The target is a putative Se/S carrier protein-like domain-containing protein from Enterococcus.

Target sequence: MVKEWLIVTFETEYDALHFSNLCKQAKLEGRLMPIPRKLSAGCGISWRAEPELESAIQVLIQQHSTDLSCEVVKINL

Starting antibody Fv, each chain numbered sequentially: VH: QVQLVQSGAEVKKPGASVKVSCKASGYTLTDSILHWVRQAPGQGLEWMGRINFKRGTTKYAPRLQDRVTMTRDTSTSTVYMELSSLRSEDTAVYYCARSYRSDVMGYWGQGTTVTVSS VL: DVVMTQSPLSLPVTLGQPASISCKSSQSSLEYLGNSLLHWFQQRPGQSPRRLIYKSSNRDSGVPDRFSGSGSGTDFTLKISRVEAEDVGVYYCMQEGHKSYTFGQGTRLEIK

Predicted complex (target, then binder):
């Protein structure tokens, strides 16, 4: 069954791991996973969460705009 | 197979600038990060910075950020590193290296010798 | 700023004997599924650097299995189980970090 997900993609593995730690600190649920085949980025790791978290994720990214290089997309998987 | 081919050796005077190129062949650089790493004679490796080939965005080593500029040309699969206000301490071999996914600096160019002398 | 400290800086080894190179970081390396963002490079005389080990313990394609990497956090080790003549060169660790990529000073491996 196809489901919409919020996916965050990264330039580097460092960005991905740093983002995951920030989410844990902010208690935002999600997990690291291999980047979906539909997407292309410099890092082979992505972060996946429920789409309803988009607003909170965008706030977190803005708060860390100097120390994260990432993009947010919603896709069906 | 990916190859990174760099421009030829350069001799410069103090205060000048140098621009070194690094061209990929065999594959596109679309999602690649290209790094520049230099090595002074008899010394270790020093990371200078990186450029995201797709976006053109850069990050530079703080020690060099005032003097280094990295650019790319997507039509020729080429990245450039320009170092200005050259000093004798900038004499080094300059390498480009590619990261892609888990392949962090997995491919290296042959190196470009830059000699800064009066 | 991250500081990477290698020891020893000079490593004379008898052919066929093991070698061990230590790399210590001033800041803990990030880790995912047991893989730290710490890499090892070899530079043979007159050549460009070549990656040997990525993410602490993963050998690159074409790297002999006598090379192994281990460690986590701030302490990492590169081991060569049986040194061969072709292993002569300088070995660098490198930590992938937030604002930069930091190389150790290098360990020069020589046959004595």
């Amino acid at each position: 069954m196809v489901k919409e997900w919020l996916i965050v993609t990264f330039e580097t593995e460092y960005d991905a791991l740093h983002f995951s730690n920030l989410c844990k600190q902010a208690k935002l649920e999600g997990r690291l996973m291999p980047i979906p085949r539909k997407l292309s980025a410099g890092c082979g790791i992505s972060w996946r969460a429920e789409p309803e978290l988009e607003s909170a994720i965008q706030v977190l990214i803005q708060q860390h705009s100097t120390d994260l290089s990432c993009e947010v997309v919603k896709i069906n998987l | 197979q990916v190859q990174l081919v760099q421009s030829g050796a350069e001799v410069k005077k103090p205060g000048a600038s140098v621009k070194v190129s690094c061209k990929a062949s065999g594959y596109t650089l679309t999602d690649s990060i290209l790094h520049w790493v230099r090595q002074a004679p008899g010394q270790g490796l020093e990371w200078m910075g990186r450029i995201n080939f797709k976006r053109g965005t850069t990050k530079y080593a703080p020690r060099l950020q005032d003097r280094v500029t990295m650019t790319r040309d997507t039509s020729t699969s080429t990245v450039y590193m320009e170092l200005s206000s050259l000093r004798s301490e900038d004499t080094a071999v300059y390498y480009c290296a590619r990261s892609y996914r888990s392949d962090v600096m997995g491919y290296w160019g042959q190196g470009t010798t830059v000699t800064v002398s009066s | 700023d991250v500081v990477m400290t290698q020891s020893p800086l000079s490593l004379p080894v008898t052919l066929g004997q093991p070698a061990s190179i230590s790399c210590k970081s001033s800041q803990s390396s990030l880790e995912y599924l047991g893989n730290s963002l710490l890499h090892w490079f070899q530079q043979r005389p007159g050549q460009s650097p070549r990656r040997l080990i990525y993410k602490s313990s993963n050998r690159d394609s074409g790297v002999p299995d006598r090379f192994s990497g281990s460690g986590s956090g701030t302490d990492f080790t590169l081991k060569i189980s049986r040194v061969e003549a072709e292993d002569v060169g300088v070995y660098y660790c490198m930590q992938e970090g937030h604002k930069s990529y930091t190389f150790g000073q290098g360990t020069r491996l020589e046959i004595k």

Nothing here has been assayed: all structures and effects on binding are a model's predictions.

The first candidate combines heavy-chain R50Y with light-chain H98L. The arginine, in CDR-H2, forms a salt bridge with target E11; the histidine, in CDR-L3, rests against target Y14 and D67 and hydrogen-bonds to the D67 backbone. The predicted effect is a tighter hold, and this candidate becomes the template, the design on which further mutations are made. The tyrosine both touches and hydrogen-bonds to E11, while the leucine keeps the histidine's neighbours without its hydrogen bond. Better packing may outweigh the lost polar interactions, though neither mutation can be credited alone.

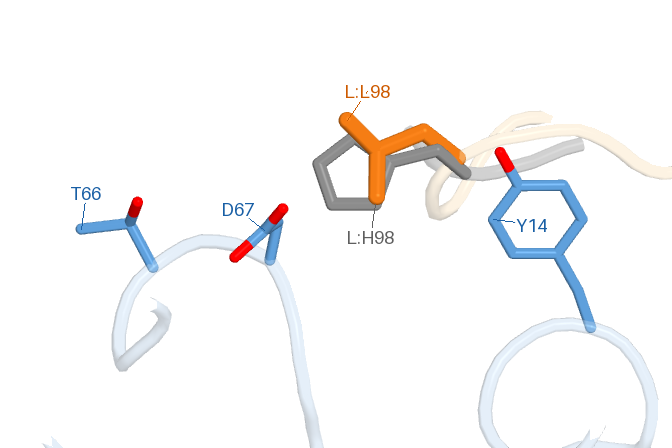
Light-chain H98L beside target Y14, T66 and D67, with the old side chain gray, the new one orange and target residues blue. The close-ups each come from a single predicted structure, whose polar contacts are dashed; some don't hold up in repeat predictions, and the text doesn't count them.

Light-chain L37K/L98R replaces two leucines: L37, in CDR-L1, lies against target E13, Y14 and L17, and L98 against Y14 and D67. Once the pair is introduced, the predicted interaction weakens greatly, and the template stays. The model cannot place this binder reliably. Burying charges against the nonpolar side chains of the target helix is a plausible cause.

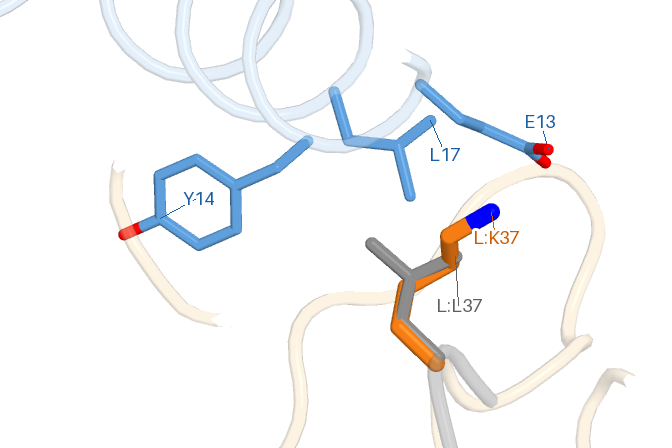
Light-chain L37K, laid onto the template's pose, beside target E13, Y14 and L17.

Light-chain Y32H/S56A alters a CDR-L1 tyrosine that contacts target L17, L32 and I45, and a CDR-L2 serine with no lasting contact. The binder bearing both is predicted to underperform the template badly. The histidine meets target N21 instead, light-chain L30 loses target H18, and new contacts join heavy-chain K54 to target S40 and light-chain L33 to target L17. The smaller, more polar ring probably covers the hydrophobic patch poorly.

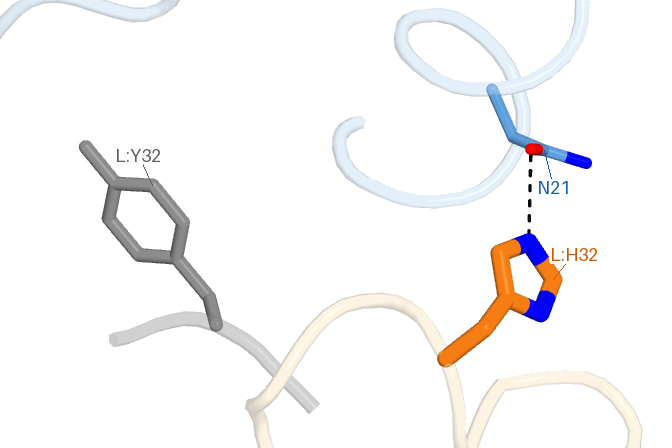
Light-chain Y32H beside target N21, with the template laid onto the new pose.

Heavy-chain Y100W enlarges a CDR-H3 residue that grazes target A41 and G42, while light-chain Y32G strips the ring from the hydrophobic patch. After these mutations, the modelled binder holds on far more loosely than the template does. The tryptophan only brushes A41 and the glycine makes no stable contact. A new hydrogen bond from heavy-chain D31 to the target A41 backbone apparently cannot make up for the missing ring.

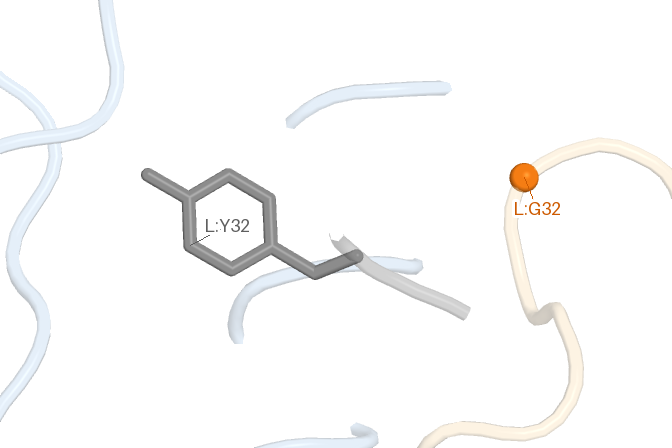
Light-chain Y32G, with the template laid onto the new pose and no target residue near enough to draw.

Heavy-chain D31Q comes with light-chain E96W. The aspartate, in CDR-H1, touches target S40 and A41 and hydrogen-bonds to S40; the glutamate, in CDR-L3, skims target Y14. The predicted hold is neither tighter nor looser, so neither mutation is kept. The tryptophan leans on Y14, and position 31 trades its S40 hydrogen bond for a backbone bond to target G42, which heavy-chain R101 relinquishes. Heavy-chain K54 gains a salt bridge to target E71, but light-chain L30 and L37 lose some helix contact. Gains and losses seem to cancel.

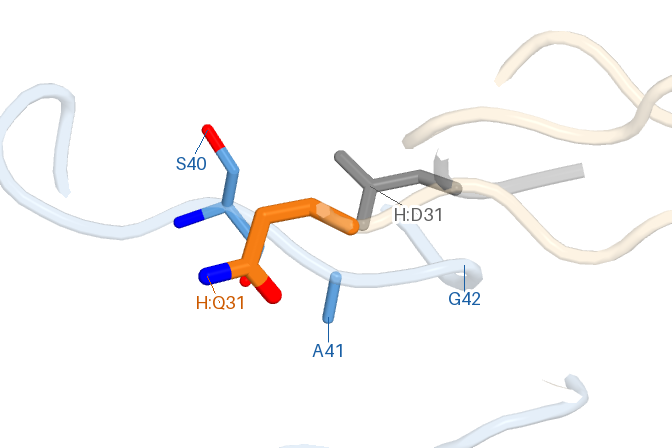
Heavy-chain D31Q beside target S40, A41 and G42.

Heavy-chain D31T and light-chain Y32M revisit the aspartate at target S40 and the tyrosine on the hydrophobic patch. With both in place, the computed interaction weakens sharply. Threonine preserves the aspartate's contacts and adds bonds to the backbone of target A41 and G42. Methionine reaches target L17 and N21 but misses L32 and I45, making it the likelier cause: a flexible nonpolar chain may be no substitute for a broad ring.

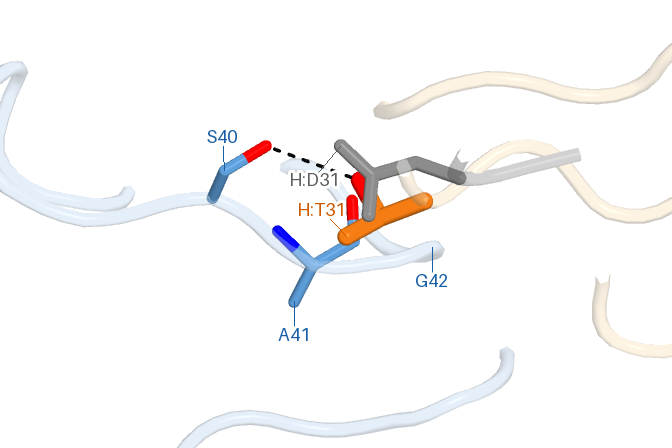
Heavy-chain D31T beside target S40, A41 and G42.

Heavy-chain R101G accompanies light-chain Y32N. The CDR-H3 arginine lies against target G44 and bonds backbone to backbone with G42, while the tyrosine covers target L17, L32 and I45. This candidate is predicted to underperform the template. Glycine keeps only the backbone bond, asparagine keeps only L17, and heavy-chain Y50 loses its packing against target E11. Reduced coverage at either mutated site could be responsible.

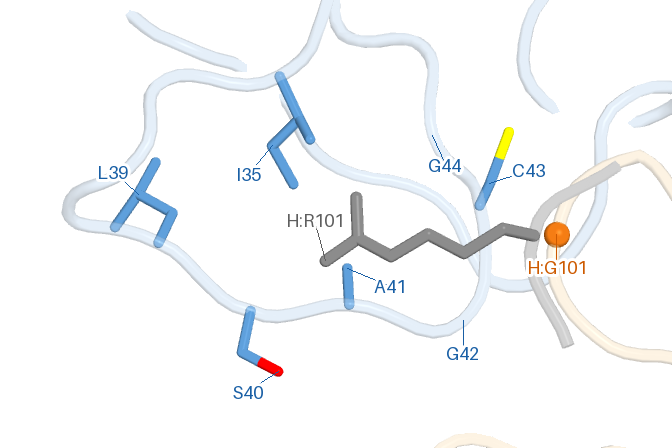
Heavy-chain R101G beside target I35 and L39 through G44.

Heavy-chain R101L/V104Q changes that same arginine at target G42 and G44, along with a CDR-H3 valine that has no regular partner. After these mutations, the binder is predicted to hold on more tightly, and it becomes the template. The leucine fits against target I35 and S40, and its backbone pairs with those of A41, G42 and G44. The glutamine touches target E13 and hydrogen-bonds to the G42 backbone, while heavy-chain Y100 settles against S40. Together the mutations appear to seat CDR-H3 along the target loop, whose small residues leave its backbone accessible. The gain comes despite light-chain E96 approaching the like charge of E13 as it bonds to that residue's backbone.

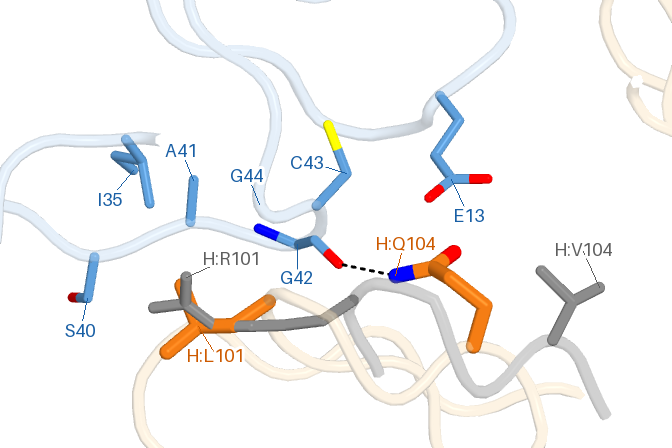
Heavy-chain R101L/V104Q beside target E13, I35 and S40 through G44.

Heavy-chain Q104Y replaces the glutamine at target E13 and G42, and light-chain L98I reshapes the leucine at target Y14 and D67. The predicted effect is a looser hold than the template's. Tyrosine hydrogen-bonds to E13 but gives up G42, and isoleucine loses D67. Heavy-chain Y100 and L101 also part from target S40 and I35, respectively, suggesting that the bulkier residue unsettles CDR-H3.

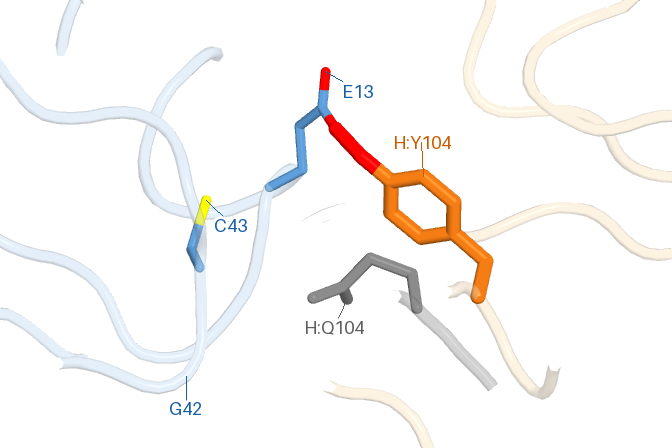
Heavy-chain Q104Y beside target E13, G42 and C43.

Heavy-chain R55K/L101G changes a CDR-H2 arginine paired with target E71 and the leucine against target I35 and S40. Once these are introduced, the modelled interaction weakens. Lysine retains the salt bridge and glycine retains all the backbone bonds. The visible loss is the leucine's packing, which suggests that backbone pairing alone is not enough, although the lysine may also carry a cost.

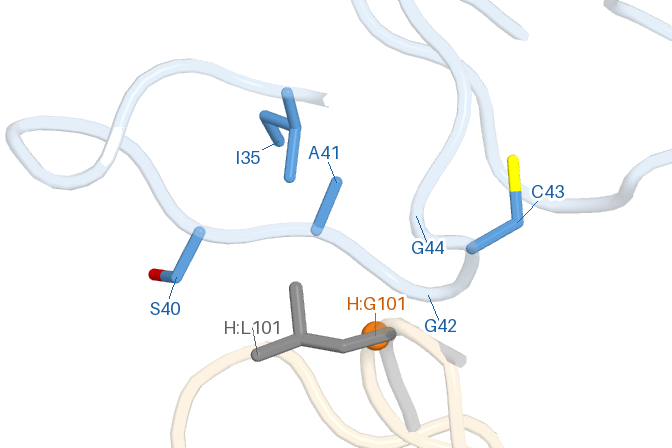
Heavy-chain L101G beside target I35 and S40 through G44.

Heavy-chain L101K and light-chain L37Y replace one leucine on the target loop and another at target E13, Y14 and L17. The binder bearing them falls far below the template in predicted binding. Tyrosine keeps those helix contacts and adds a hydrogen bond to E13. Lysine, however, touches only target G44, its backbone pairing gone, and heavy-chain Q104 loses target E13 and G42. Disruption of CDR-H3 is the more evident explanation.

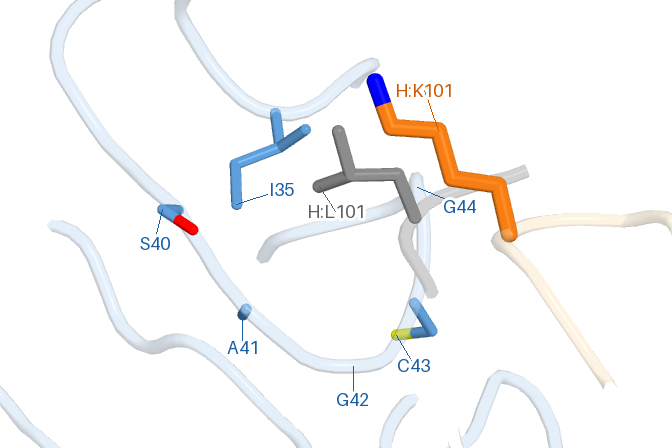
Heavy-chain L101K beside target I35 and S40 through G44.

Heavy-chain D31L removes the aspartate bonded to target S40, and light-chain L98I again alters the leucine at target Y14 and D67. Afterwards, the binder is expected to hold on much more loosely than the template does. The S40 hydrogen bond and the D67 contact disappear, and heavy-chain Y100 and L101 lose packing on the target loop. Glutamine gives up the same hydrogen bond in an earlier candidate without a net penalty, so the wider disturbance probably matters more than that bond.

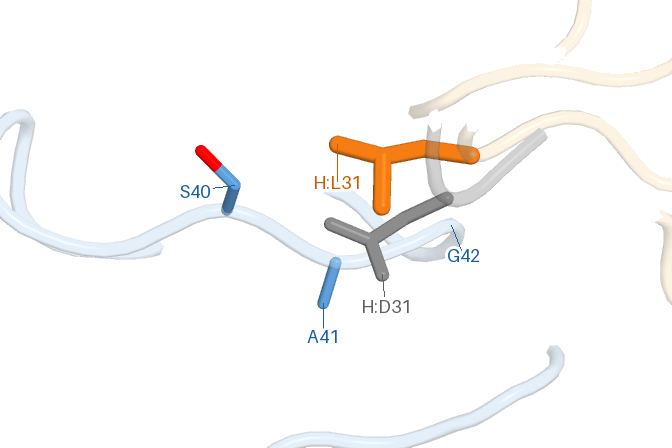
Heavy-chain D31L beside target S40, A41 and G42.

Heavy-chain Y50R/L101R restores two starting residues, where tyrosine now contacts target E11 and T12 and leucine contacts target I35 and S40. The computed effect is a looser hold. R50 forms salt bridges with target E11 and D15; R101 keeps the backbone pairing and bonds to the backbone of target I35 and L39. Yet the leucine's packing is gone, and heavy-chain Q104 and light-chain E96 lose helix contacts. The extra polar bonds may not repay the cost of taking arginines out of water.

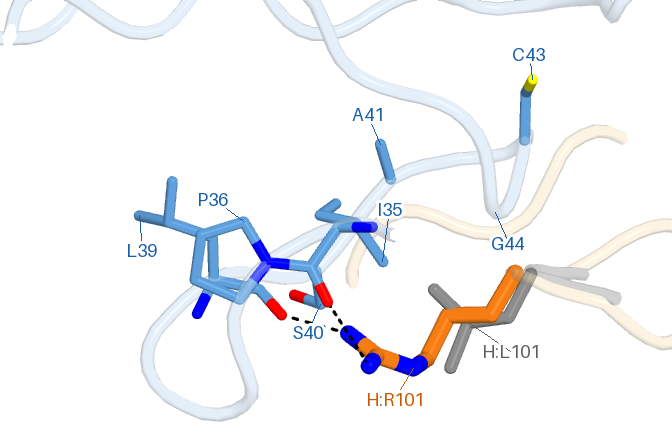
Heavy-chain L101R beside target residues including I35, L39, S40 and G44.

Heavy-chain R55K/L101F again changes the partner of target E71 and the leucine at target I35 and S40. With this pair introduced, the predicted interaction weakens. The salt bridge survives and phenylalanine reaches target I35 and G44, but its backbone pairs only with G42, and heavy-chain Q104 loses its contacts. Position 101 seems to need a particular shape as well as nonpolar character, though R55K is again not separated out.

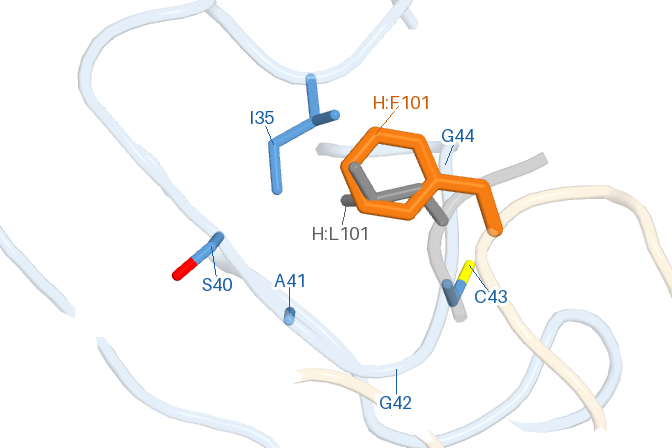
Heavy-chain L101F beside target I35 and S40 through G44.

Heavy-chain K59G removes a CDR-H2 side chain at the fringe of target E11 and S69, while light-chain Y32R replaces the ring against target L17 and L32. This candidate is predicted to underperform the template by a wide margin. No dependable binding geometry emerges, so contacts cannot explain the result, but a charge would be expected to suit the hydrophobic patch poorly.

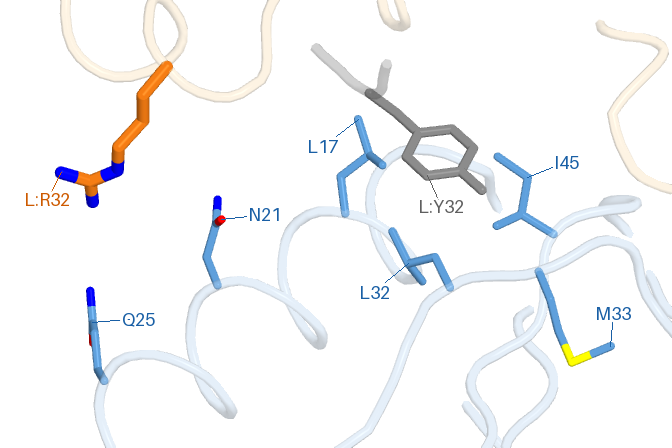
Light-chain Y32R, laid onto the template's pose, near target residues including L17, N21, L32 and I45.

Heavy-chain S102F and light-chain G97I enlarge small residues in CDR-H3 and CDR-L3 that scarcely reach target G44 and Y14, respectively. After these mutations, the modelled binder holds on more tightly than the template does, and takes its place. Phenylalanine spreads over target P34, I35 and G44, whereas isoleucine still only grazes Y14. Light-chain K99 gains a salt bridge to target E11 and contact with D15, although light-chain L98 leaves target D67. The new nonpolar burial is the most apparent benefit, but the isoleucine could help by shifting CDR-L3.

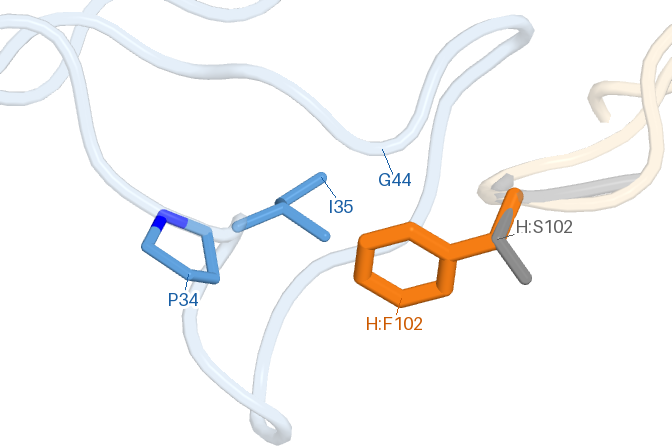
Heavy-chain S102F beside target P34, I35 and G44.

Heavy-chain I33R changes a CDR-H1 residue resting on target E11, and light-chain L30Q changes a CDR-L1 residue against target Y14, L17 and H18. The predicted effect is a far looser hold, with the binder's placement left uncertain. Arginine may crowd an already well-partnered E11, and glutamine may cover the helix less well than leucine.

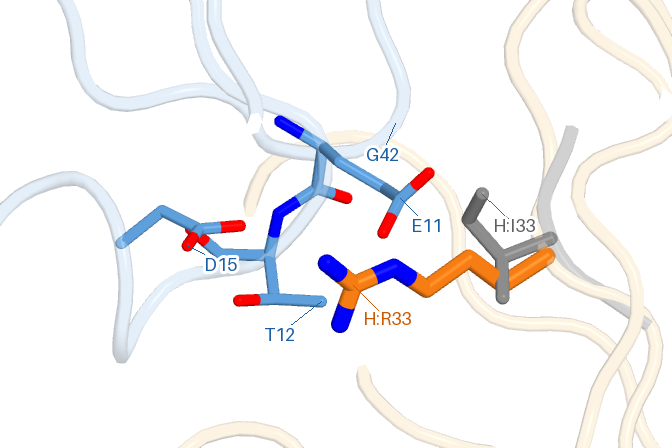
Heavy-chain I33R, laid onto the template's pose, beside target E11, T12, D15 and G42.

Light-chain L30H/K99N replaces the same helix-facing leucine and a CDR-L3 lysine that forms salt bridges with target E11 and D15, touches Y14 and hydrogen-bonds to S69. Once both are introduced, the predicted interaction weakens severely, and the template stands. The modelled complex is too uncertain to read, but losing both nonpolar cover and charge pairing is a reasonable explanation.

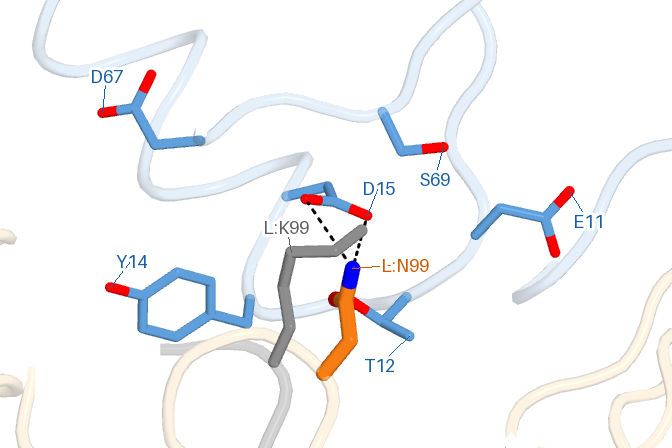
Light-chain K99N beside target residues including E11, Y14, D15 and S69.

The best design carries heavy-chain R50Y/R101L/S102F/V104Q and light-chain G97I/H98L. It is predicted to bind far better than the starting antibody, and its interface is modelled with confidence.

Its sequence: VH: QVQLVQSGAEVKKPGASVKVSCKASGYTLTDSILHWVRQAPGQGLEWMGYINFKRGTTKYAPRLQDRVTMTRDTSTSTVYMELSSLRSEDTAVYYCARSYLFDQMGYWGQGTTVTVSS VL: DVVMTQSPLSLPVTLGQPASISCKSSQSSLEYLGNSLLHWFQQRPGQSPRRLIYKSSNRDSGVPDRFSGSGSGTDFTLKISRVEAEDVGVYYCMQEILKSYTFGQGTRLEIK

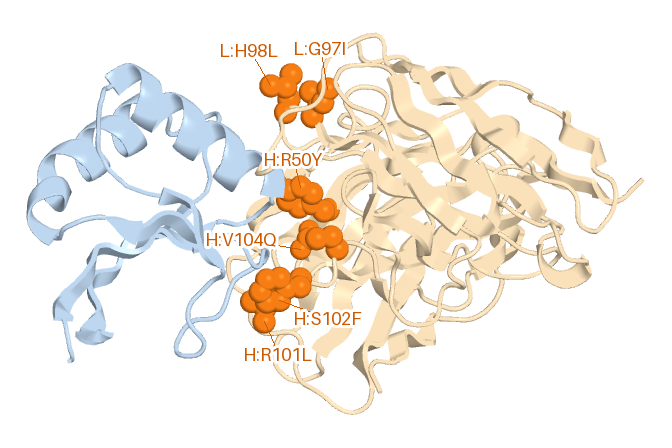
The whole final complex, with the target pale blue, the binder pale orange and side chains that differ from the start as orange spheres.

Along the target stretch from P34 to G44, the predictions favor backbone pairing supported by well-fitted nonpolar side chains: leucine at heavy-chain 101 and phenylalanine at 102, with glutamine at 104 bonding to the target backbone and a polar residue at 31 beside target S40. Around the target helix they favor leucines at light-chain 30, 37 and 98, and tyrosine at light-chain 32 over target L17 and L32. The target's acidic residues take selected partners: heavy-chain I33, Y50 and N52 at E11, light-chain K99 at E11 and D15, light-chain K55 at E13, and heavy-chain R55 at E71.

Because the mutations come in pairs, these individual preferences remain inferences. The predictions argue most consistently against replacing light-chain Y32 or heavy-chain L101, putting charged or polar residues in place of the helix-facing leucines, and accepting an extra hydrogen bond at the price of unseating CDR-H3.